# A nanobody against a cytoplasmic protein from Enterobacterales

The starting design was a nanobody (VHH) that sat across several strands and loops of its target, a cytoplasmic protein from Enterobacterales.

Target sequence, possibly a single domain: MQGADIQRIAIEAAERLPAAESSYPFGPAHQVYKVCGKVFLLLTVLRGVPIITLKCQPQQAELHRAIYPSITAGYHMNKQHWITVYPGDALSEGLIQQLVGDSYQQVVKGIPASRRPVWVG

Starting nanobody: QVQLVESGGGSVQPGGSLRLSCVVSGYTFGIVYVGWFRQVPGKGLEWVSGIFTDDGITYYADSVKGRFTISQDNAKNTVYLQMNSLKPEDTAMYYCAATRFYSDGTTLTRYWGKGTQVTVSS

In silico complex, binder last:
Amino acid sequence: MQGADIQRIAIEAAERLPAAESSYPFGPAHQVYKVCGKVFLLLTVLRGVPIITLKCQPQQAELHRAIYPSITAGYHMNKQHWITVYPGDALSEGLIQQLVGDSYQQVVKGIPASRRPVWVG
Amino acid sequence: QVQLVESGGGSVQPGGSLRLSCVVSGYTFGIVYVGWFRQVPGKGLEWVSGIFTDDGITYYADSVKGRFTISQDNAKNTVYLQMNSLKPEDTAMYYCAATRFYSDGTTLTRYWGKGTQVTVSS
């Protein structure tokens, strides 16, 4: 799977998620998706290579890095909780969709007021 | 808390050069990016250039590629913007901004300087 396809699939998956918003906090080359102000997907071109970076449960991050040569520890991010996906032949559209959805769920799960009826503030 | 102070602005003729400095002070842990932005009166804010402070990788807007160079001196907590071959359309208020990424990776905080004026007049 080539980097342009990885990014297109990731963007399409992120755009379907509730309250997902994109911005370019580091300039037009760095697209960032947030939910409730929290980052769950980053897209950029690193040394000419299109990549995505996602939040991942640490045990799953370890497993993905062991299975997929094109999955590494998160670029600029916490290495235990984030992965970076490079172009690679073993990648599938279904895997990219799953990784985006899982990242979103991890971030939403961490939002303190998600189970309370009233937001303080 | 993070403070940013820009300096080095001024007036120059077309074709001239200026070097802007952005001194980043305070609690800088987790700052991963410093960017330069500019604003022409009556127009929106335009991203100019940025540097990732951990690995030094730089990015430029198409309008300044080949003329501007961003760099850093980590010993001085300073980011520079070398502006060569200046044009009248480069006239703007220039701001630096630092971006902190917390270790969990979900919270982004940006800190802005007050700006430094650059004027390129024929």

Numbering runs sequentially along each chain and follows no antibody scheme. All structures and binding effects here came from computation, with none measured experimentally.

Target F26 lay at the centre, surrounded by binder Y33 from CDR1, F52 from CDR2, and T99, F101 and L108 from CDR3. The nanobody's framework residue W47 covered target G27 and P28. CDR2 hydrogen-bonded to target V45, Y75 and H76, while CDR3 ran alongside the target strand carrying K38 and V39.

Each candidate added mutations to the nanobody and was compared with its parent, the best design so far.

## The side chains around target F26

The first candidate combined F101→I and L108→K in CDR3. Binder F101 had rested against target F26 and M77, and L108 against target P25, F26 and V39. Predicted binding was much weaker, and the pair was dropped. No reliable bound structure emerged, though a charge in this nonpolar patch and the loss of an aromatic ring were both plausible costs.

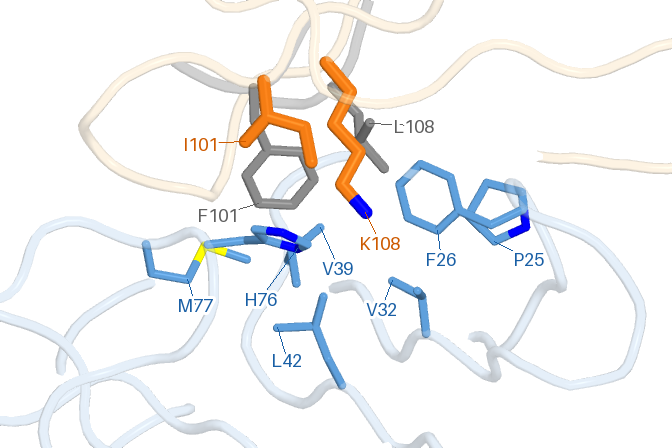
L108→K and F101→I near target P25, F26, V39 and M77, with old side chains in gray, new ones in orange and target residues in blue. Throughout, dashed lines are the polar contacts of just the one model drawn; the text follows the consensus of the predictions, so the two can differ.

In CDR2, F52→L was paired with Y59→I. Binder F52 had touched target F26, H30 and H76, while Y59 had lain against target A29 and H30 and hydrogen-bonded to the V45 backbone. The pair was predicted to be strongly deleterious and was not kept. Its placement was uncertain, but isoleucine could not have supplied tyrosine's side-chain hydrogen bond, which may have contributed.

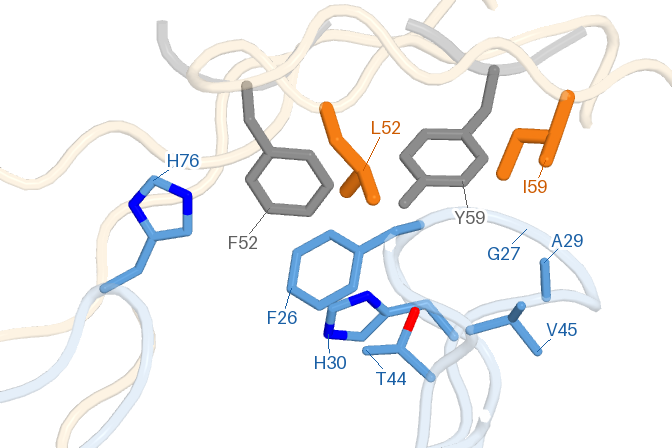
Y59→I and F52→L beside target F26, A29, H30, V45 and H76.

Next came Y33→V and T106→S. Binder Y33 had leaned on target F26 and hydrogen-bonded to its backbone. In CDR3, T106 had contacted target K38, K55 and W82 and paired backbones with V39. These mutations were predicted to destabilize the complex, so the starting design stayed. The new contacts could not be assigned; valine may have been too short to fill the tyrosine's space.

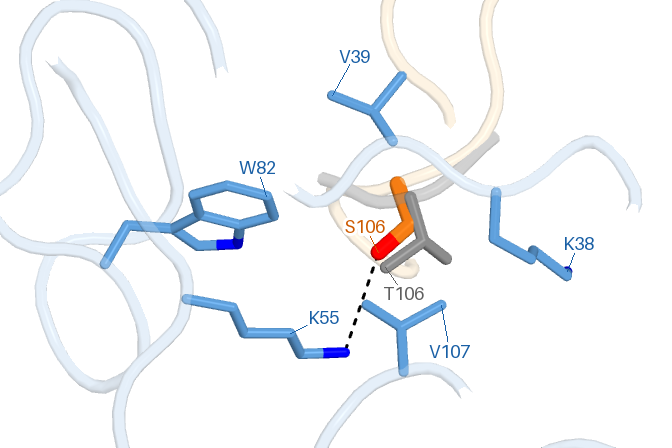
T106→S among target K38, V39, K55 and W82.

Y33→R replaced the same tyrosine beside target F26, together with D104→Q at a CDR3 position that had only grazed target K55 and W82. Predicted binding was far weaker, and the candidate was discarded. No dependable pose was found. Arginine's charge probably suited the neighbouring phenyl ring poorly, although its effect was not isolated.

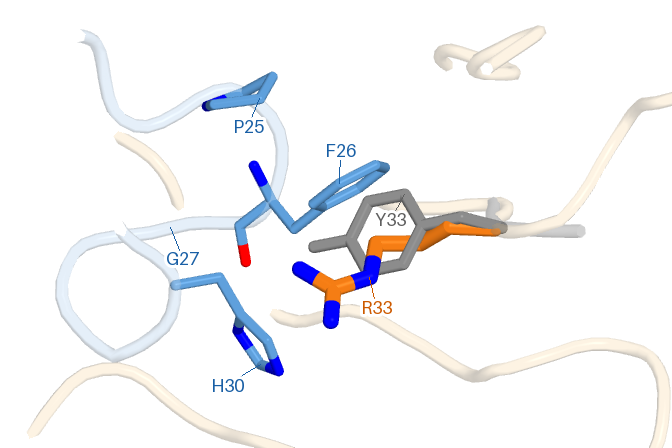
Y33→R, laid onto the earlier design's pose, near target P25, F26, G27 and H30.

Another candidate carried V32→T, F52→A and D54→S. Binder V32, in CDR1, had made no lasting contact, F52 had bridged target F26, H30 and H76, and D54 had hydrogen-bonded to that same H76. The combination was predicted to be strongly deleterious and was set aside. Without a trustworthy structure the cause stayed open, though trimming neighbouring CDR2 side chains may have left target H76 poorly supported.

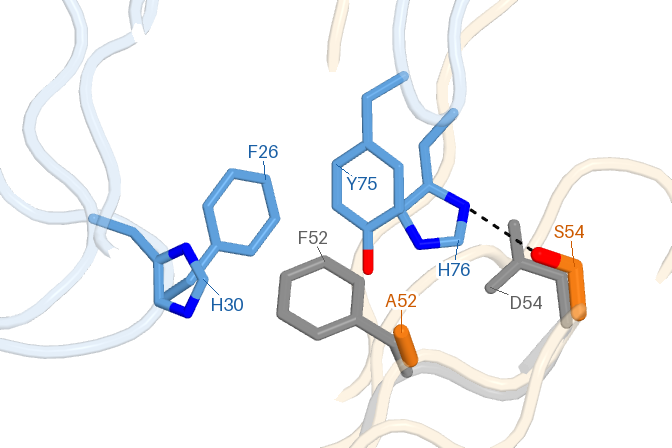
F52→A and D54→S facing target F26, H30, Y75 and H76.

Y33→M and T99→A changed two residues that had pressed on target F26, the tyrosine also bonding to its backbone. Predicted binding was stronger, and this became the best design so far. Binder M33 touched target F26 and H30, and A99 still met F26. Binder F52 traded target F26 for Y75 and I57 reached target L46, while F101 and L108 lost touch with target F26 and V39, respectively. The tyrosine's hydrogen bond was apparently dispensable here. A flexible nonpolar chain together with a small one may have let the target ring settle more comfortably.

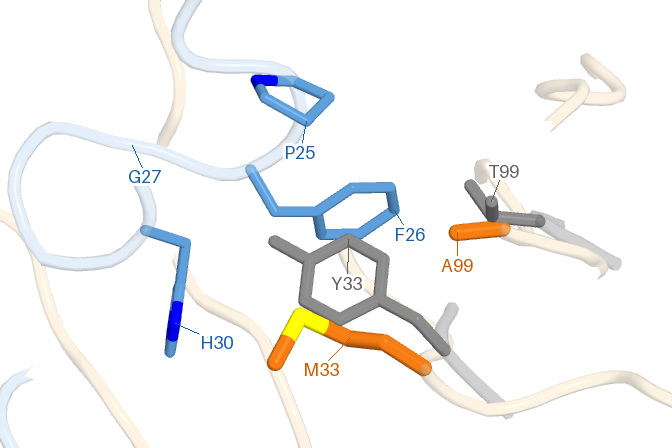
Y33→M and T99→A around target P25, F26, G27 and H30.

## The flanks at target P25 and H30

A99→E was tried with R110→I in CDR3. Binder A99 had touched target F26, and R110 had covered target P25 and F26 while hydrogen-bonding to the P25 backbone. The pair was predicted to be deleterious and was not retained. Binder E99 kept target F26 and gained a hydrogen bond to H30, but binder M33, F52 and Y59 all lost their packing against that histidine, and I110 scarcely reached the target. The new bond may not have repaid the disturbed packing and a partly buried charge.

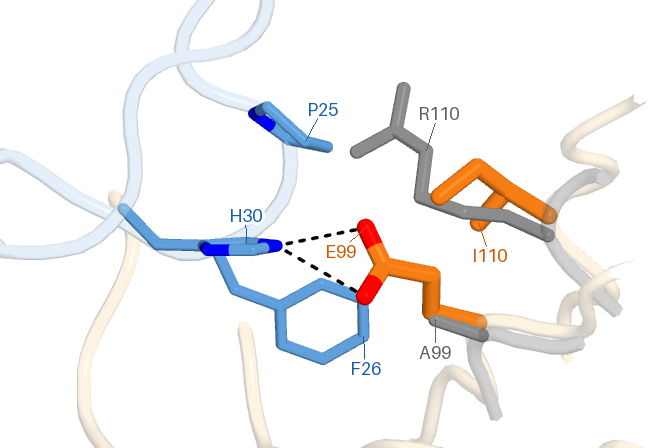
A99→E and R110→I next to target P25, F26 and H30.

The following candidate joined Y59→T with A99→V. Binder Y59 had engaged target A29, H30 and the V45 backbone, and A99 had adjoined target F26. Predicted binding was weaker, leaving the best design so far unchanged. Valine still touched target F26, but threonine only brushed H30 and made no bond to V45. Lost reach at binder position 59 was a likely cause, consistent with the earlier isoleucine, although extra bulk at 99 could also have mattered.

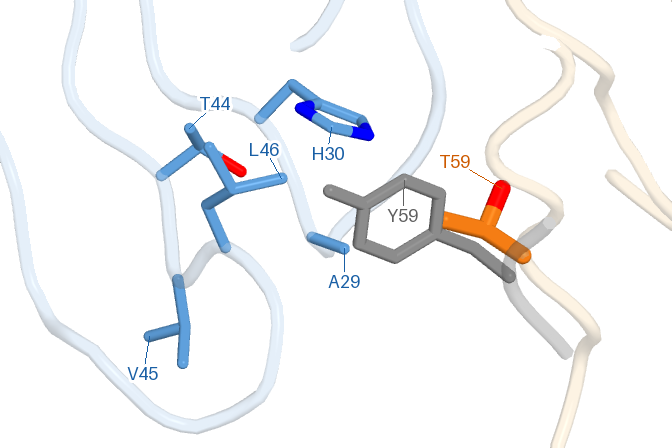
Y59→T beside target A29, H30 and V45.

D54→A was then combined with R110→I. Binder D54 had touched and hydrogen-bonded to target H76, while R110 had bonded to the target P25 backbone and lain over P25 and F26. The mutations were predicted to stabilize the complex, and both were carried forward. Both hydrogen bonds disappeared, and A54 barely met target H76, but I110 settled against target F26. Binder F101 gained target L42, and D104 moved its salt bridge from target K38 to K55 and added a backbone hydrogen bond with W82. Nonpolar packing and a reseated CDR3 may explain the gain. R110→I had now appeared in opposite outcomes, suggesting that its partner mutation mattered.

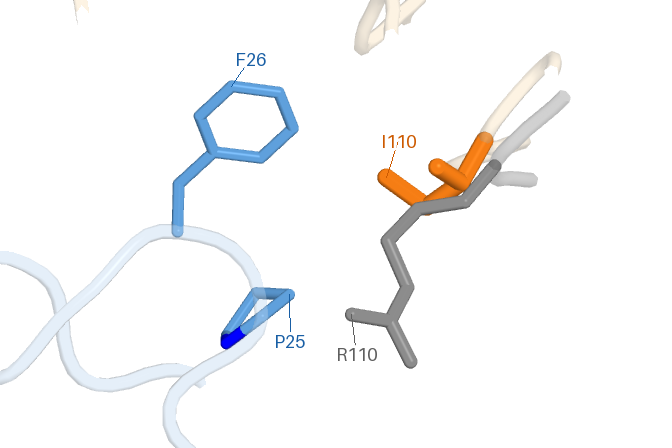
R110→I alongside target P25 and F26.

## CDR2 and the target Y75–H76 loop

V32→N and D55→N introduced two amides. By this stage binder V32 had come to rest on target H76, and D55 had been hydrogen-bonded to target Y75. The pair was predicted to destabilize the complex greatly and was dropped. The nanobody could not be placed reliably, so any harm from losing a nonpolar contact or the aspartate's charge remained conjecture.

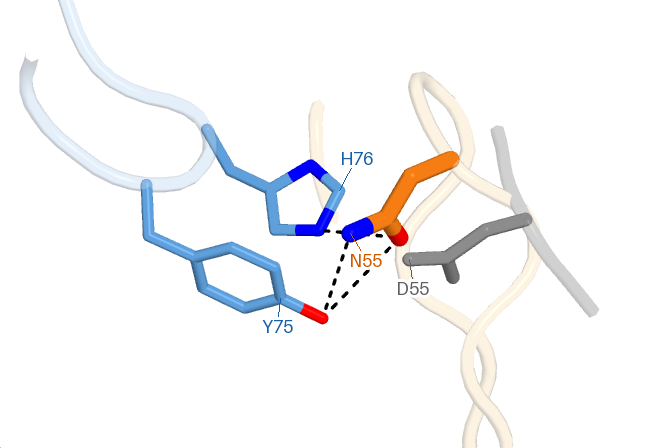
D55→N near target Y75 and H76.

F52→A, A54→V and G105→Y were made together. Binder F52 had contacted target H30, Y75 and H76, whereas A54 had only skimmed target H76, and G105 target V39, M77 and W82. The set was predicted to be neutral and was not adopted. Binder A52 lost most of the ring's contacts, but V54 leaned on target H76 and Y105 on target M77, N78 and W82. The added packing may have offset the loss.

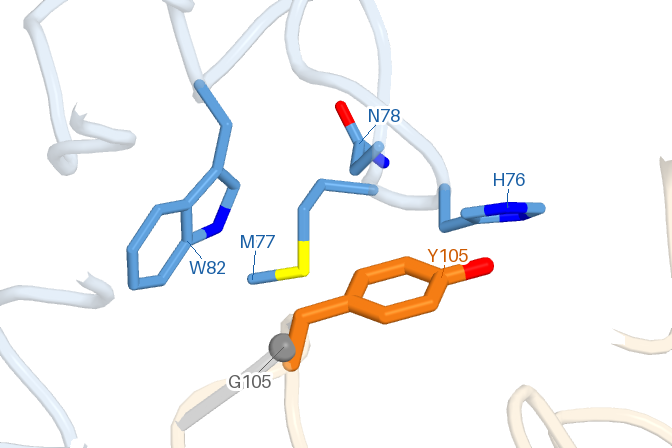
G105→Y by target H76, M77, N78 and W82.

F52→L was next combined with S103→P and T107→D. Binder F52 had spanned target H30, Y75 and H76, S103 had lacked a steady partner, and T107 had hydrogen-bonded to target K38. The trio was predicted to be beneficial and became the best design so far. Binder D107 formed a salt bridge with target K38, L52 kept only target Y75, and P103 made no lasting contact. Binder D55 gained a hydrogen bond to target H76, although D104 lost its links to target K55 and W82. Charge pairing and a proline-stiffened loop were plausible contributors. Leucine's acceptability here also pointed toward Y59→I as the earlier liability.

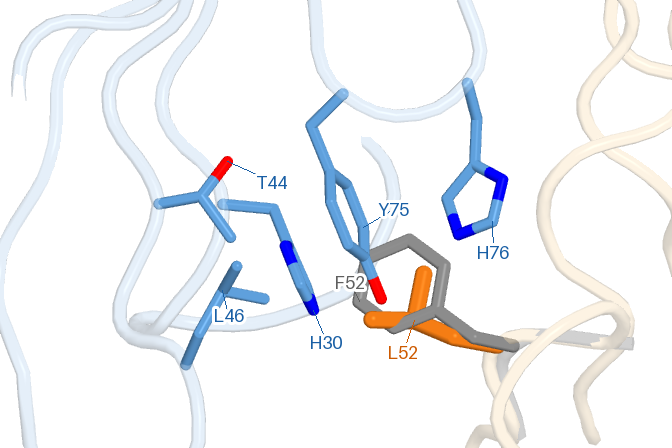
F52→L among target H30, L46, Y75 and H76.

## CDR3 along target K38, V39 and W82

G105→S and T106→A altered adjacent residues. Binder G105 had lightly touched target V39, M77 and W82, while T106 had contacted target K38, W82 and V107 and paired backbones with V39. Predicted binding was stronger, and both mutations were kept. Binder S105 made a backbone hydrogen bond with target K38, and A106 preserved the backbone pairing while fitting against target V39 and W82. Binder F101 also reached target W82, and P103 target K79. The smaller side chain at 106 may have let the loop lie closer, though the serine could equally have helped.

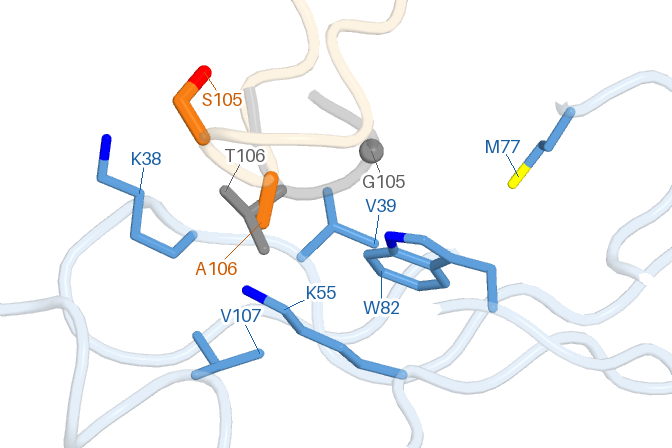
T106→A and G105→S along target K38, V39, M77 and W82.

A further candidate carried V34→I, F101→W and D107→Y. Binder V34, in CDR1, had hardly touched target F26, F101 had nestled among target V39, L42, M77 and W82, and D107 had formed the salt bridge with target K38. These mutations were predicted to be deleterious and were left behind. Isoleucine remained marginal and tryptophan found no new partners, while tyrosine lay against target G37 and K38 without the salt bridge. Losing that charge pair was the most visible explanation.

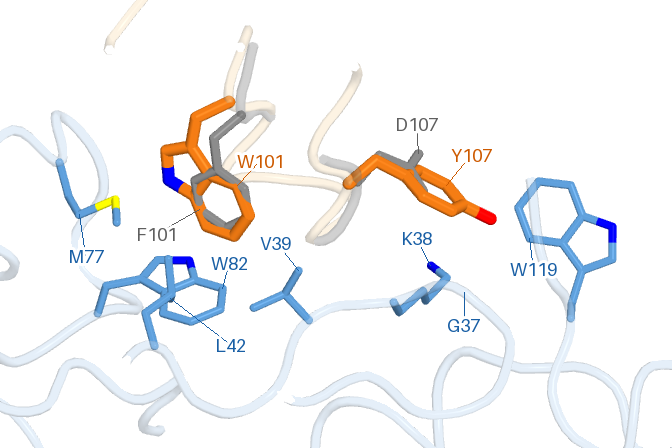
F101→W and D107→Y near target G37, K38, V39, L42, M77 and W82.

D104→T, A106→Y and L108→A all fell within CDR3. Binder D104 had by now formed a salt bridge with target K79, A106 had sat against target V39 and W82, and L108 had touched target V32. Predicted binding was much weaker, and none was kept. Binder Y106 preserved the backbone bond to target V39, contacted K38 and W82, and hydrogen-bonded to K55. However, T104 had no steady partner and A108 only grazed target K34 and V39. The tyrosine's contacts apparently could not replace the lost salt bridge and leucine packing.

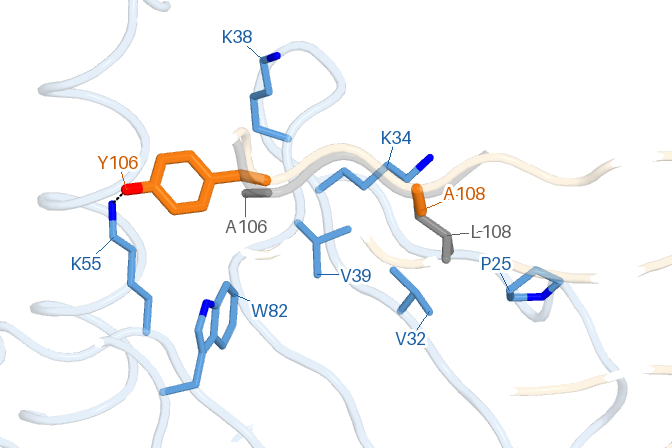
A106→Y and L108→A beside target V32, K34, K38, V39, K55 and W82.

A99→Y and P103→W introduced two aromatic rings. Binder A99 had abutted target F26, and P103 had touched target K79 and made a backbone hydrogen bond with W82. The pair was predicted to destabilize the complex severely and was rejected. Binder Y99 contacted target P25 and F26, and W103 contacted target M77, N78 and W82, keeping the backbone bond. Meanwhile, binder D104 lost its salt bridge to target K79, and F101 lost target L42. The added bulk probably displaced CDR3 from a better fit.

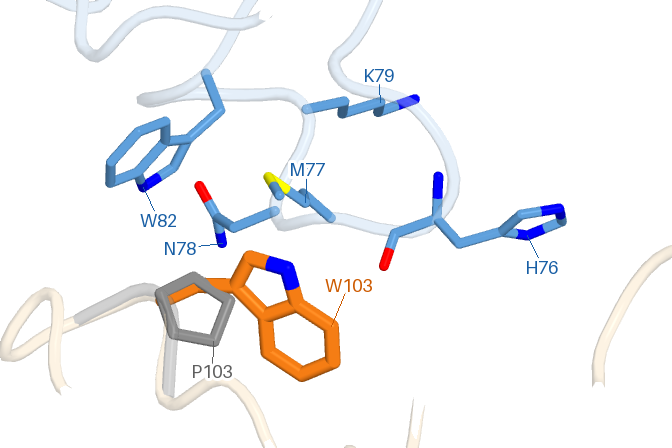
P103→W next to target M77, N78, K79 and W82.

## The whole interface

The best design overall was the candidate that added G105→S and T106→A. It also carried Y33→M, T99→A, D54→A, R110→I, F52→L, S103→P and T107→D. Its interface was modelled with confidence, and its predicted binding was far stronger than that of the starting design.

Final nanobody: QVQLVESGGGSVQPGGSLRLSCVVSGYTFGIVMVGWFRQVPGKGLEWVSGILTADGITYYADSVKGRFTISQDNAKNTVYLQMNSLKPEDTAMYYCAAARFYPDSADLTIYWGKGTQVTVSS

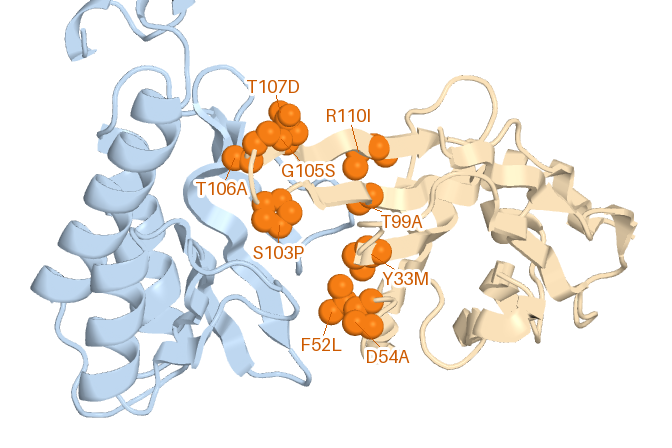
The final complex, with the target in pale blue, the binder in pale orange and side chains that differ from the start as orange spheres.

Because mutations always came in groups, the preferences at single positions remained inferences. Around target F26, the predictions favored a nonpolar enclosure of binder M33, a small A99 and I110, supported by F37, W47 and A97. In CDR2, they favored keeping Y59 to reach target A29, H30 and the V45 backbone, and D55 to hydrogen-bond with target Y75 and H76. Leucine at binder position 52 and alanine at 54 sufficed.

In CDR3, the predictions favored F101 in the patch formed by target V39, L42, M77 and W82, and L108 against target V32. Compact binder residues P103, S105 and A106 supplied backbone hydrogen bonds, while acidic D104 and D107 paired with target K79 and K38, respectively.

The predictions disfavored candidates that put charges at binder positions 33, 99 or 108, enlarged A99, shortened Y59 or L108, or removed the acids at 55, 104 or 107. New contacts from large aromatic side chains did not improve predicted binding when existing packing or salt bridges were lost along the way.